# Substitutions in an antibody Fv against ribosomal protein uL23

The target is the bacterial large ribosomal subunit protein uL23.

Target sequence: MEAHDIIIRPIITEKTMDGNTQKKYTFEVAKEATKIDVKRAVEAAFGVKVSKVNTLHVRGRLRRQGRYQGYTRSWKKAVVTLTEESRTIEFFESMV

Starting Fv: VH: QVQLQQSGPELEKPGASVKISCKASGYTYTFQVFNWVKQSHGKSLEWIGLIVTYNGKTSYNQKFRGKATLTVDKSSSTAYMDLLSLTSEDSAVYFCARLNPPDSSFDYWGSGTPVTVSS VL: DIELTQSPAIMSASPGEKVTMTCSASSSVKYIHWYQQKSGTSPKRWIYDTSKLASGVPGRFSGSGSGNSYSLTISSVEAEDDATYYCQQFSNAIHTFGSGTKVEIK

Computed backbone of the complex, before any changes:
């Protein structure tokens, strides 16, 4: 599984960017990706060193728009923690 | 290998609008950050703004707010810039560039799109 | 917004000379990137993260600096180095370019 198939998108919100000061970055990842897959993909994609990966399933949420309602899709979230020696990802640090 | 293909030269009249494009090809992540840069003849580089592909988030140089509008088509990896209410001051070469997220440098540049505004 | 001031605006050099150009920031920045642009062409990434050479950049180029003051040095200029060099920074979601240093090789 190639790195571009594993990392779908970064999750950049005020909450997730608070974790960046602790060298933590949040991504949506492929549902079938293992923690090892995510670690390798992030290291290859960003030239960083990963100490750990925490994953969780994000359940779809109920949404209403006018008379219509439905659930958003479920997805897999990964919180990636870098080693103390690792460089940061400057774009994510600066977009806060 | 990554390439940025920009649309061709534009010749427009004052007051018109123009939309120019920048298509990324080659082996890339679905996450990309396109940047646009203006260079008037004989002048330095001016950063216009950026757009993030996955969510359409933008950041603009204050000078270009109201002048430039950035959009993206995720499915084709194509970024667009609309230049509004053209004047002769808008005559320039417009570059697109890809941001490299680890360092925020521009690692790949398009060949530029000349825009000429004449009466 | 952070302003980048490049100095000198124009310089001349003969092949073999050492040249140094500067990029001064109005506020402290973490990194400076440098781009080379030859007349009629697109800029190319030249030096990034202050001191790292982009792929294919000759070893005669070096970058240094920190805080407010950064420099690009060519240890022994060659004719192909005739170009304009721009510094760049990124902070608070805003990119800024310097005005450029044009190097003319005699």
């Amino acid at each position: 599984m190639e790195a571009h198939d594993i990392i779908i998108r970064p999750i950049i919100t005020e909450k997730t960017m608070d974790g960046n000061t602790q060298k933590k970055y949040t991504f949506e990842v492929a549902k079938e990706a293992t923690k090892i897959d995510v670690k390798r993909a992030v290291e290859a994609a960003f030239g960083v060193k990963v100490s750990k990966v925490n994953t969780l399933h994000v359940r779809g949420r109920l949404r209403r728009q006018g008379r219509y309602q439905g659930y958003t899709r479920s997805w897999k979230k990964a919180v990636v923690t870098l080693t103390e020696e690792s460089r940061t990802i400057e774009f994510f640090e600066s977009m806060v | 290998q990554v390439q940025l293909q920009q649309s061709g030269p534009e010749l427009e009249k004052p007051g018109a609008s123009v939309k120019i494009s920048c298509k990324a090809s080659g082996y890339t992540y679905t996450f990309q950050v396109f940047n646009w840069v203006k260079q008037s003849h004989g002048k330095s580089l001016e950063w216009i703004g950026l757009i993030v592909t996955y969510n359409g988030k933008t950041s603009y140089n204050q000078k270009f707010r109201g002048k430039a509008t950035l959009t993206v088509d995720k499915s084709s990896s194509t970024a667009y810039m609309d230049l509004l209410s053209l004047t002769s001051e808008d005559s320039a070469v417009y570059f697109c560039a890809r941001l490299n997220p680890p360092d925020s440098s521009f690692d790949y540049w398009g060949s530029g799109t000349p825009v000429t505004v004449s009466s | 917004d952070i302003e980048l001031t490049q100095s000198p605006a124009i310089m001349s050099a003969s092949p073999g000379e050492k040249v140094t150009m500067t990029c001064s920031a109005s506020s402290s920045v973490k990194y400076i990137h440098w781009y080379q642009q030859k007349s009629g062409t697109s800029p190319k990434r030249w030096i990034y993260d202050t001191s790292k050479l982009a792929s294919g950049v000759p070893g005669r180029f070096s970058g240094s600096g920190s805080g407010n003051s950064y420099s690009l040095t060519i240890s022994s200029v060659e004719a192909e180095d005739d170009a304009t060099y721009y510094c760049q920074q990124f902070s608070n979601a805003i990119h800024t370019f310097g005005s450029g240093t044009k190097v003319e090789i005699k």

Binder residues carry H: (heavy chain) or L: (light chain), and target residues have no prefix. Numbering is sequential along each chain and follows no antibody scheme.

The site combines helical residues (A3, H4, A45, F46, E90, F91, F92, S94, M95), a strand (I8, R9, P10) and loop residues (I7, I12, G47, R87, I89). All structures and binding changes here are computed predictions, unconfirmed by measurement. Each step modifies the current lead, initially the starting Fv, and is compared with it.

## Step 1

Problem: In CDR-H3, H:P102 rests against F46, and its backbone hydrogen-bonds to R87 and E90. What does H:P102Y do?

Solution: It is predicted to destabilize the complex greatly and is discarded. No reliable pose emerges. Proline probably holds the loop in shape for those hydrogen bonds, where a bulky aromatic ring fits poorly.

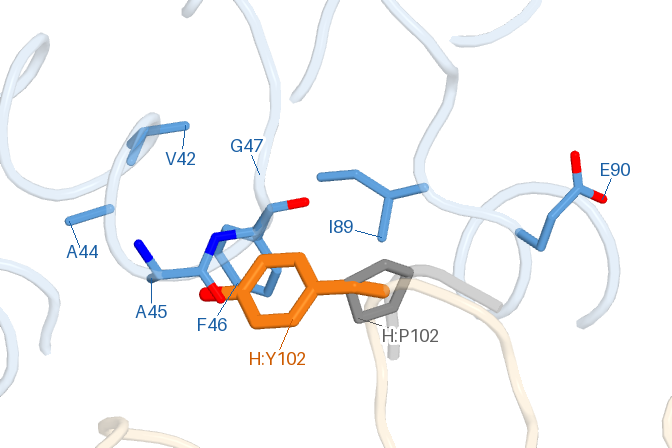
H:P102Y overlaid on the earlier pose near F46, G47 and E90, with the old side chain gray, the new one orange and target residues blue. The close-ups each come from a single predicted structure, whose polar contacts are dashed; the text counts only contacts that most of the models share.

## Step 2

Problem: H:Y54 in CDR-H2 contacts P10 and I12 and hydrogen-bonds to their backbone, while H:D103 in CDR-H3 grazes R87 and E90. How does H:Y54H with H:D103S fare?

Solution: The predicted effect is negative, so the lead stays. The pose is uncertain. Histidine may be too short to replace tyrosine's contacts, though either substitution could be responsible.

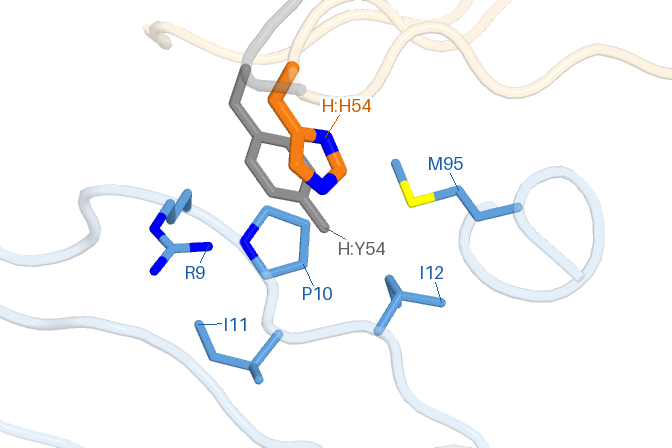
H:Y54H beside R9, P10 and I12.

## Step 3

Problem: H:T28 in CDR-H1 brushes H4, and H:L50 in CDR-H2 lies against M95. What follows from H:T28V and H:L50I?

Solution: The pair is predicted to stabilize the complex and becomes the current lead. Both positions keep their contacts. H:V52 moves from F91 to M95 and L:Y31 meets R87, while H:F31 leaves F91 and F92. Subtle repacking may explain the gain, but neither substitution is isolated.

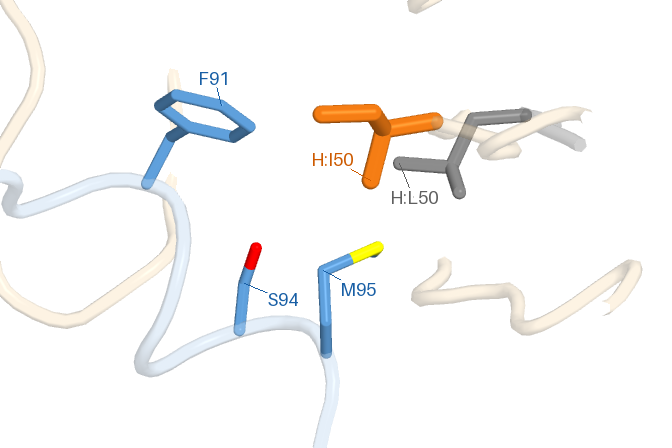
H:L50I near F91, S94 and M95.

## Step 4

Problem: H:S104 in CDR-H3 now only skims F91. Does H:S104N matter?

Solution: The predicted effect is neutral, and the lead is unchanged. H:N104 and L:Y31 both hydrogen-bond to E90, but such bonds may merely replace those made with water.

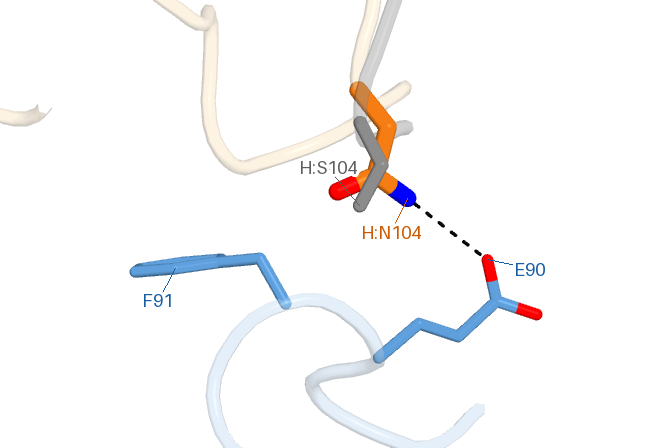
H:S104N beside E90 and F91.

## Step 5

Problem: H:V28 grazes H4, H:P101 in CDR-H3 contacts F46 and F91, and H:S104 skims F91. What do H:V28T, H:P101Y and H:S104N do together?

Solution: Their predicted effect is positive, and all are carried forward. H:Y101 reaches F46, I89, F91 and F92, while H:T28 and H:N104 touch the target only lightly. Nearby, H:F31 gains I7. An aromatic ring suits this hydrophobic patch, and H:S104N alone was neutral, so tyrosine is a plausible but unproven cause.

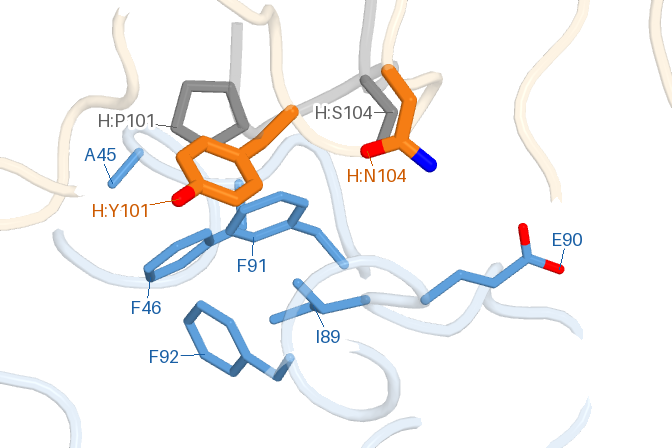
H:P101Y and H:S104N among F46, I89, E90, F91 and F92.

## Step 6

Problem: H:Y27 in CDR-H1 leans on H4, H:Y54 on R9 and P10, and L:Y31 in CDR-L1 on R87. What is the effect of H:Y27V, H:Y54Q and L:Y31R?

Solution: The predicted effect is strongly negative, and the lead stands. The variant cannot be placed with confidence. Losing the rings probably costs packing, and the new arginine may repel R87.

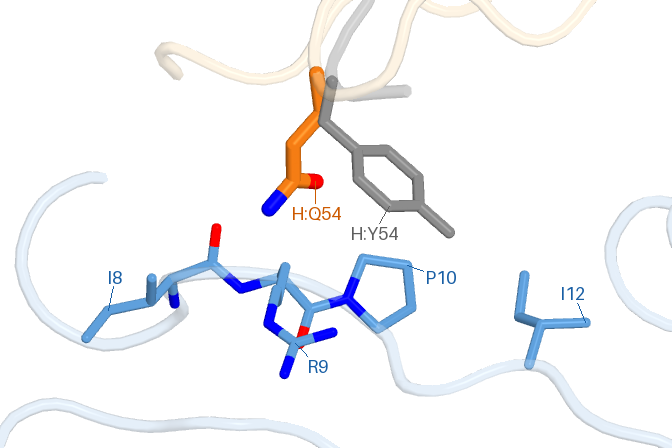
H:Y54Q overlaid on the earlier pose near R9, P10 and I12.

## Step 7

Problem: H:T53 in CDR-H2 makes no lasting target contact. What happens with H:T53Q?

Solution: This substitution is predicted to stabilize the complex and joins the lead. Glutamine also stays clear of the target, while L:Y31 trades its R87 contact for a hydrogen bond to E90. The contacts offer no clear explanation.

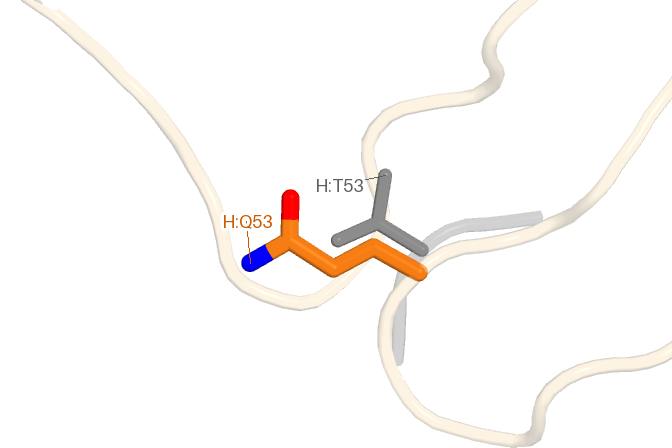
H:T53Q, with no target residue close enough to draw.

## Step 8

Problem: H:N104 lightly touches E90 and F91, and L:K30 in CDR-L1 grazes E90. How do H:N104W and L:K30H fare?

Solution: A large destabilization is predicted, so neither is kept. No dependable pose is found. Tryptophan may crowd a space that accepts serine or asparagine, and losing lysine may weaken attraction to E90.

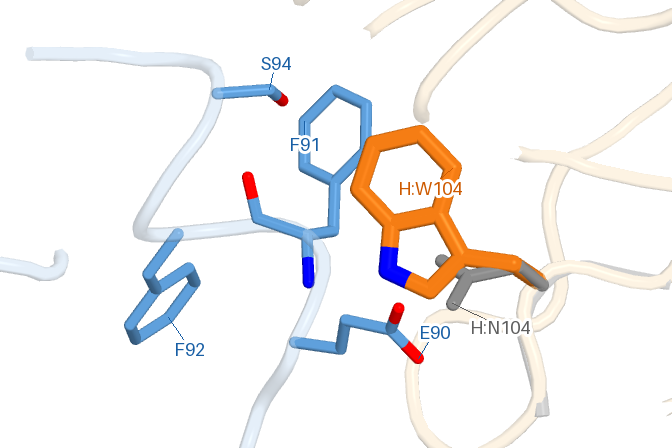
H:N104W overlaid on the earlier pose near E90, F91 and S94.

## Step 9

Problem: H:Y27 contacts H4, and L:F90 in CDR-L3 sits against E90 and F91. What do H:Y27D and L:F90Y do?

Solution: They are predicted to destabilize the complex severely and are dropped. The pose shifts, neither new residue holds a contact, and H:V33, H:I50 and H:V52 lose F91. Aspartate lacks a ring to lay against H4, and the added hydroxyl may sit badly beside F91.

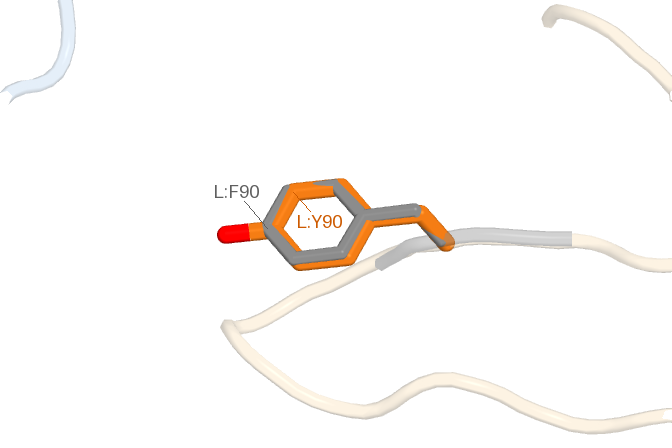
L:F90Y with the old binder overlaid on the new pose and no target residue close enough to draw.

## Step 10

Problem: H:T28 brushes H4, and H:L99 in CDR-H3 presses against F91. What results from H:T28D with H:L99I?

Solution: The predicted effect is negative, leaving the lead in place. In a shifted pose, H:D28 has no steady contact, H:I99 meets E90 instead of F91, and H:Y27 and H:Y29 lose H4. New contacts, including H:F31 with F27 and F91, apparently fail to compensate. Either the added charge or isoleucine's different branching could cause the shift.

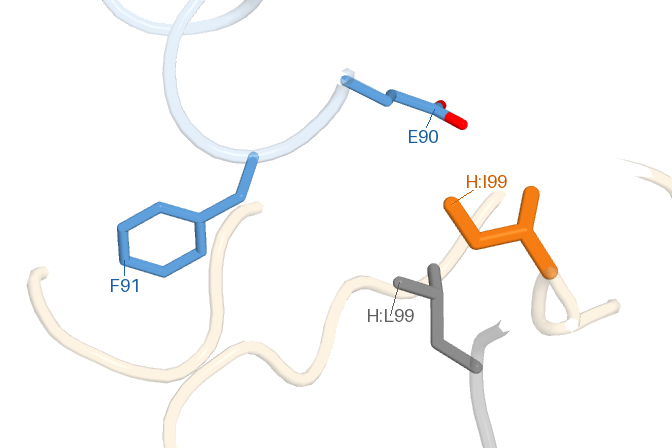
H:L99I beside E90 and F91.

## Step 11

Problem: H:I50 now contacts F91, while H:S105 in CDR-H3 has no steady target contact. What do H:I50L and H:S105T bring?

Solution: Together they are predicted to stabilize the complex, giving a new lead. H:L50 keeps F91 and H:T105 stays off the target. L:Y31 returns from E90 to R87, H:Y29 loses A45 and H:V52 loses M95. These changes do not explain the gain. Since step 3 made the opposite swap, neither leucine nor isoleucine is clearly preferred.

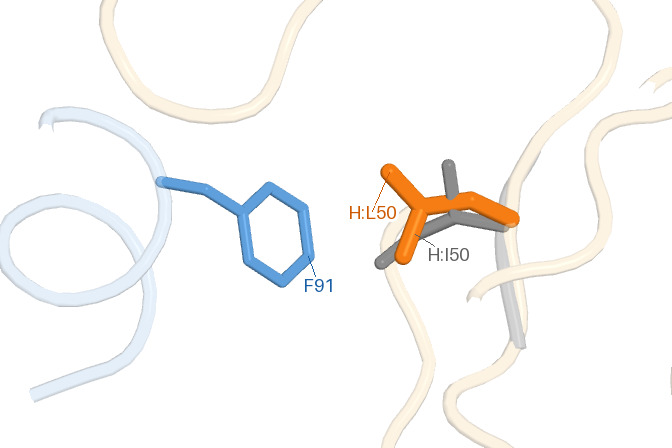
H:I50L beside F91.

## Step 12

Problem: L:D49 in CDR-L2 forms a salt bridge with R87, and L:F90 contacts E90 and F91. How does L:D49Q with L:F90R compare?

Solution: The predicted effect is strongly negative, and the pair is rejected. The pose is unresolved. Glutamine cannot form the salt bridge, and arginine brings charge next to nonpolar F91, so both may contribute.

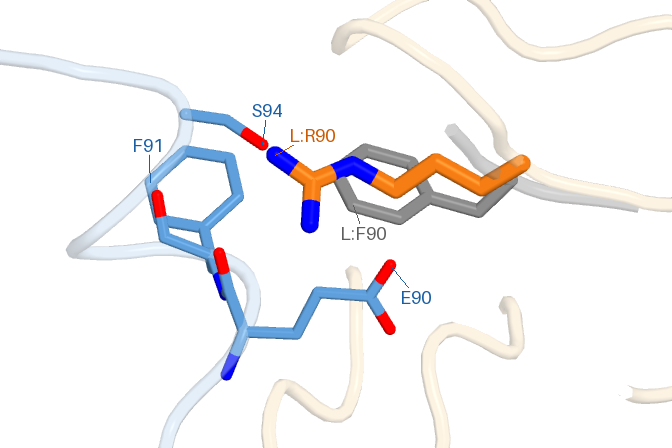
L:F90R overlaid on the earlier pose near E90, F91 and S94.

## Step 13

Problem: Neither H:T105 nor L:H95 in CDR-L3 steadily touches the target. What do H:T105S and L:H95F change?

Solution: Predicted stability is about the same, so the lead is retained. Both positions remain out of contact. Gains elsewhere, at A3, A45 and I89, may offset the R87 contacts lost by H:P102 and L:Y31.

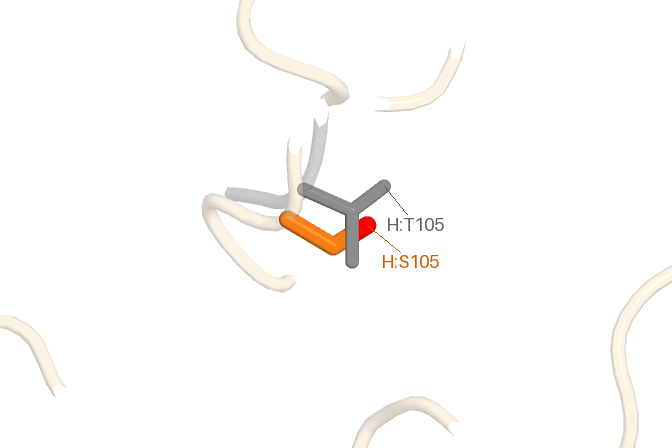
H:T105S, with no target residue close enough to draw.

## Step 14

Problem: H:D103 grazes R87, and L:F90 lies against E90 and F91. What is the effect of H:D103G and L:F90H?

Solution: The pair is predicted to destabilize the complex sharply and is set aside. The H:G103 backbone hydrogen-bonds to E90, but L:H90 holds no contact, H:L50 and H:L99 lose F91, and H:Y101 loses F92. A more polar ring may unsettle the hydrophobic cluster, and glycine may loosen the loop.

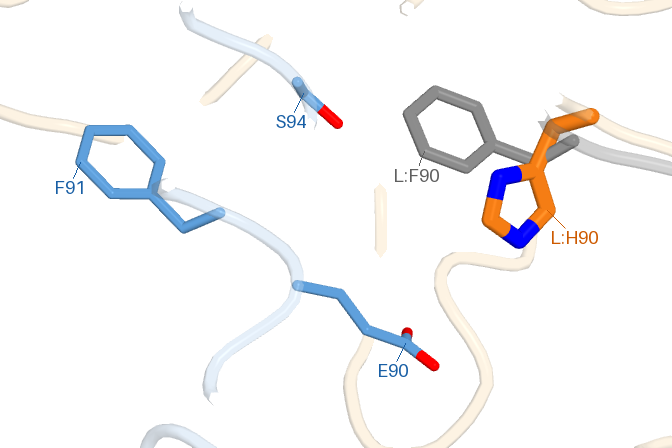
L:F90H near E90, F91 and S94.

## Step 15

Problem: H:F31 in CDR-H1 nestles against I7, P10 and F46. What does H:F31S do?

Solution: Its predicted effect is strongly negative, and the lead keeps phenylalanine. No trustworthy pose remains. Small, polar serine probably leaves this hydrophobic patch uncovered, and here the loss traces to a single substitution.

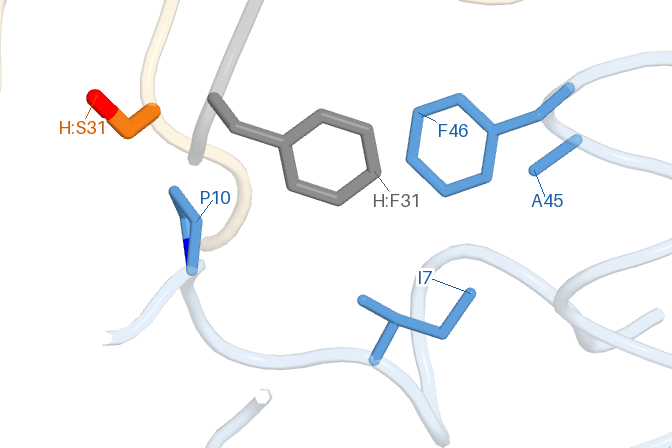
H:F31S among I7, P10 and F46.

## Step 16

Problem: H:Y54 contacts R9 and P10 and hydrogen-bonds to the P10 backbone. H:L99 touches F91, and L:F90 touches E90 and F91. How do H:Y54N, H:L99S and L:F90Y fare?

Solution: A large destabilization is predicted, and none is kept. H:N54 and H:S99 lose steady contact, L:Y90 only brushes E90, and H:V33 and H:L50 lose F91. Shorter or more polar side chains seem to weaken both the strand contact and the F91 cluster.

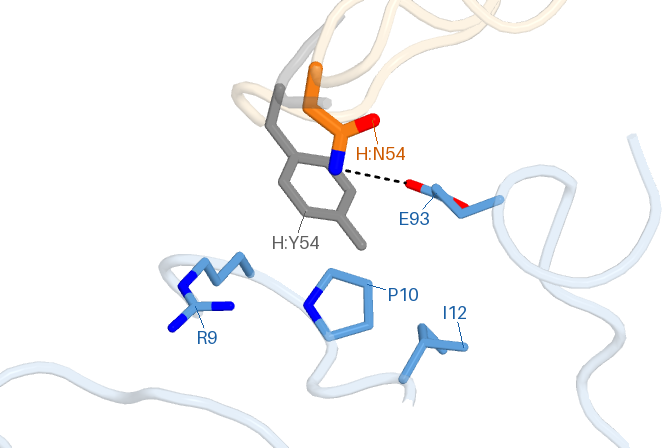
H:Y54N near R9, P10 and I12.

## Step 17

Problem: H:F31 covers I7, P10 and F46, H:V33 in CDR-H1 touches F91, and H:Y54 engages R9 and P10. What follows from H:F31I, H:V33L and H:Y54W?

Solution: The predicted effect is strongly negative, so the lead holds. The model finds no convincing pose. All the new residues are hydrophobic, which suggests that shape matters too, although tryptophan also lacks tyrosine's hydroxyl.

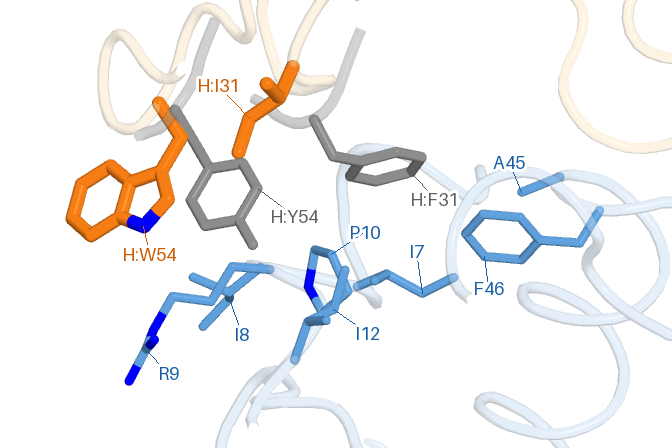
H:F31I and H:Y54W overlaid on the earlier pose near I7, R9, P10 and F46.

## Step 18

Problem: H:V33 and H:V52 in CDR-H2 contact F91. H:P102 touches F46 and G47, with a backbone hydrogen bond to R87. What do H:V33L, H:V52I and H:P102F do?

Solution: They are predicted to destabilize the complex and are not adopted. The pose shifts: H:L33 keeps F91, H:I52 moves to I12 and M95, and H:F102 meets H4, I7, A45 and F46 without bonding to R87. H:Y27 and H:Y29 lose H4, and H:T30 loses its hydrogen bond to the I8 backbone. As in step 1, a ring at H:102 may not fit the original arrangement.

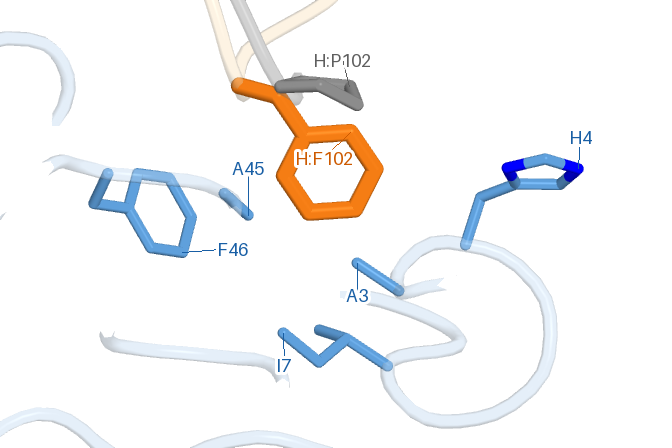
H:P102F near H4, I7, A45 and F46, with the old binder overlaid on the new pose.

## The resulting design

The best design is the lead from step 11: VH: QVQLQQSGPELEKPGASVKISCKASGYTYTFQVFNWVKQSHGKSLEWIGLIVQYNGKTSYNQKFRGKATLTVDKSSSTAYMDLLSLTSEDSAVYFCARLNYPDNTFDYWGSGTPVTVSS VL: DIELTQSPAIMSASPGEKVTMTCSASSSVKYIHWYQQKSGTSPKRWIYDTSKLASGVPGRFSGSGSGNSYSLTISSVEAEDDATYYCQQFSNAIHTFGSGTKVEIK

It differs from the start by H:T53Q, H:P101Y, H:S104N and H:S105T, since H:28 and H:50 have reverted. Its complex is predicted to be far more stable than the starting one, with a confidently modelled interface.

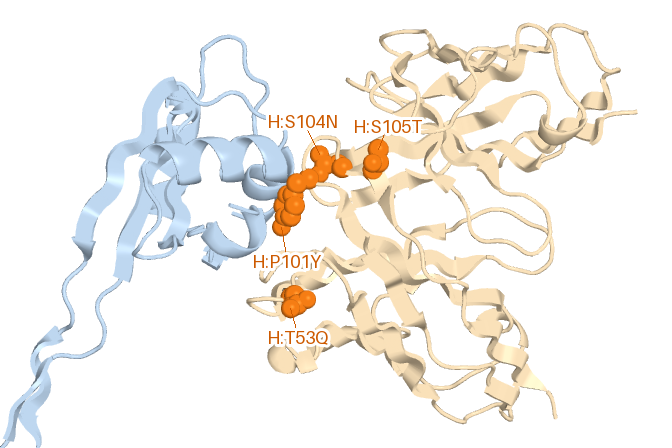
The whole final complex, with the target pale blue, the binder pale orange and side chains that differ from the start as orange spheres.

## What this target wants from a binder

The predictions favor a closely fitted hydrophobic surface around F91, built from aliphatic H:V33, H:L50, H:V52 and H:L99 and aromatic H:Y101 and L:F90. H:Y101 also reaches F46 and F92. Beside it, they favor phenylalanine at H:31 against I7, P10 and F46, and proline at H:102 against F46 and G47.

Around this core, the favored design lays H:Y27 and H:Y29 against H4, hydrogen-bonds H:T30 and H:Y54 to the strand backbone, and pairs acidic L:D49 with R87. Serine and asparagine both suit H:104. Glutamine is favored over threonine at H:53, for reasons the contacts leave open.

The clearest things to avoid are serine at H:31 and tyrosine at H:102, each tested alone. Evidence from combined substitutions also argues against more polar residues at L:90, replacing H:Y27, H:Y54 or H:L99, adding bulk at H:104 and neutralizing L:D49.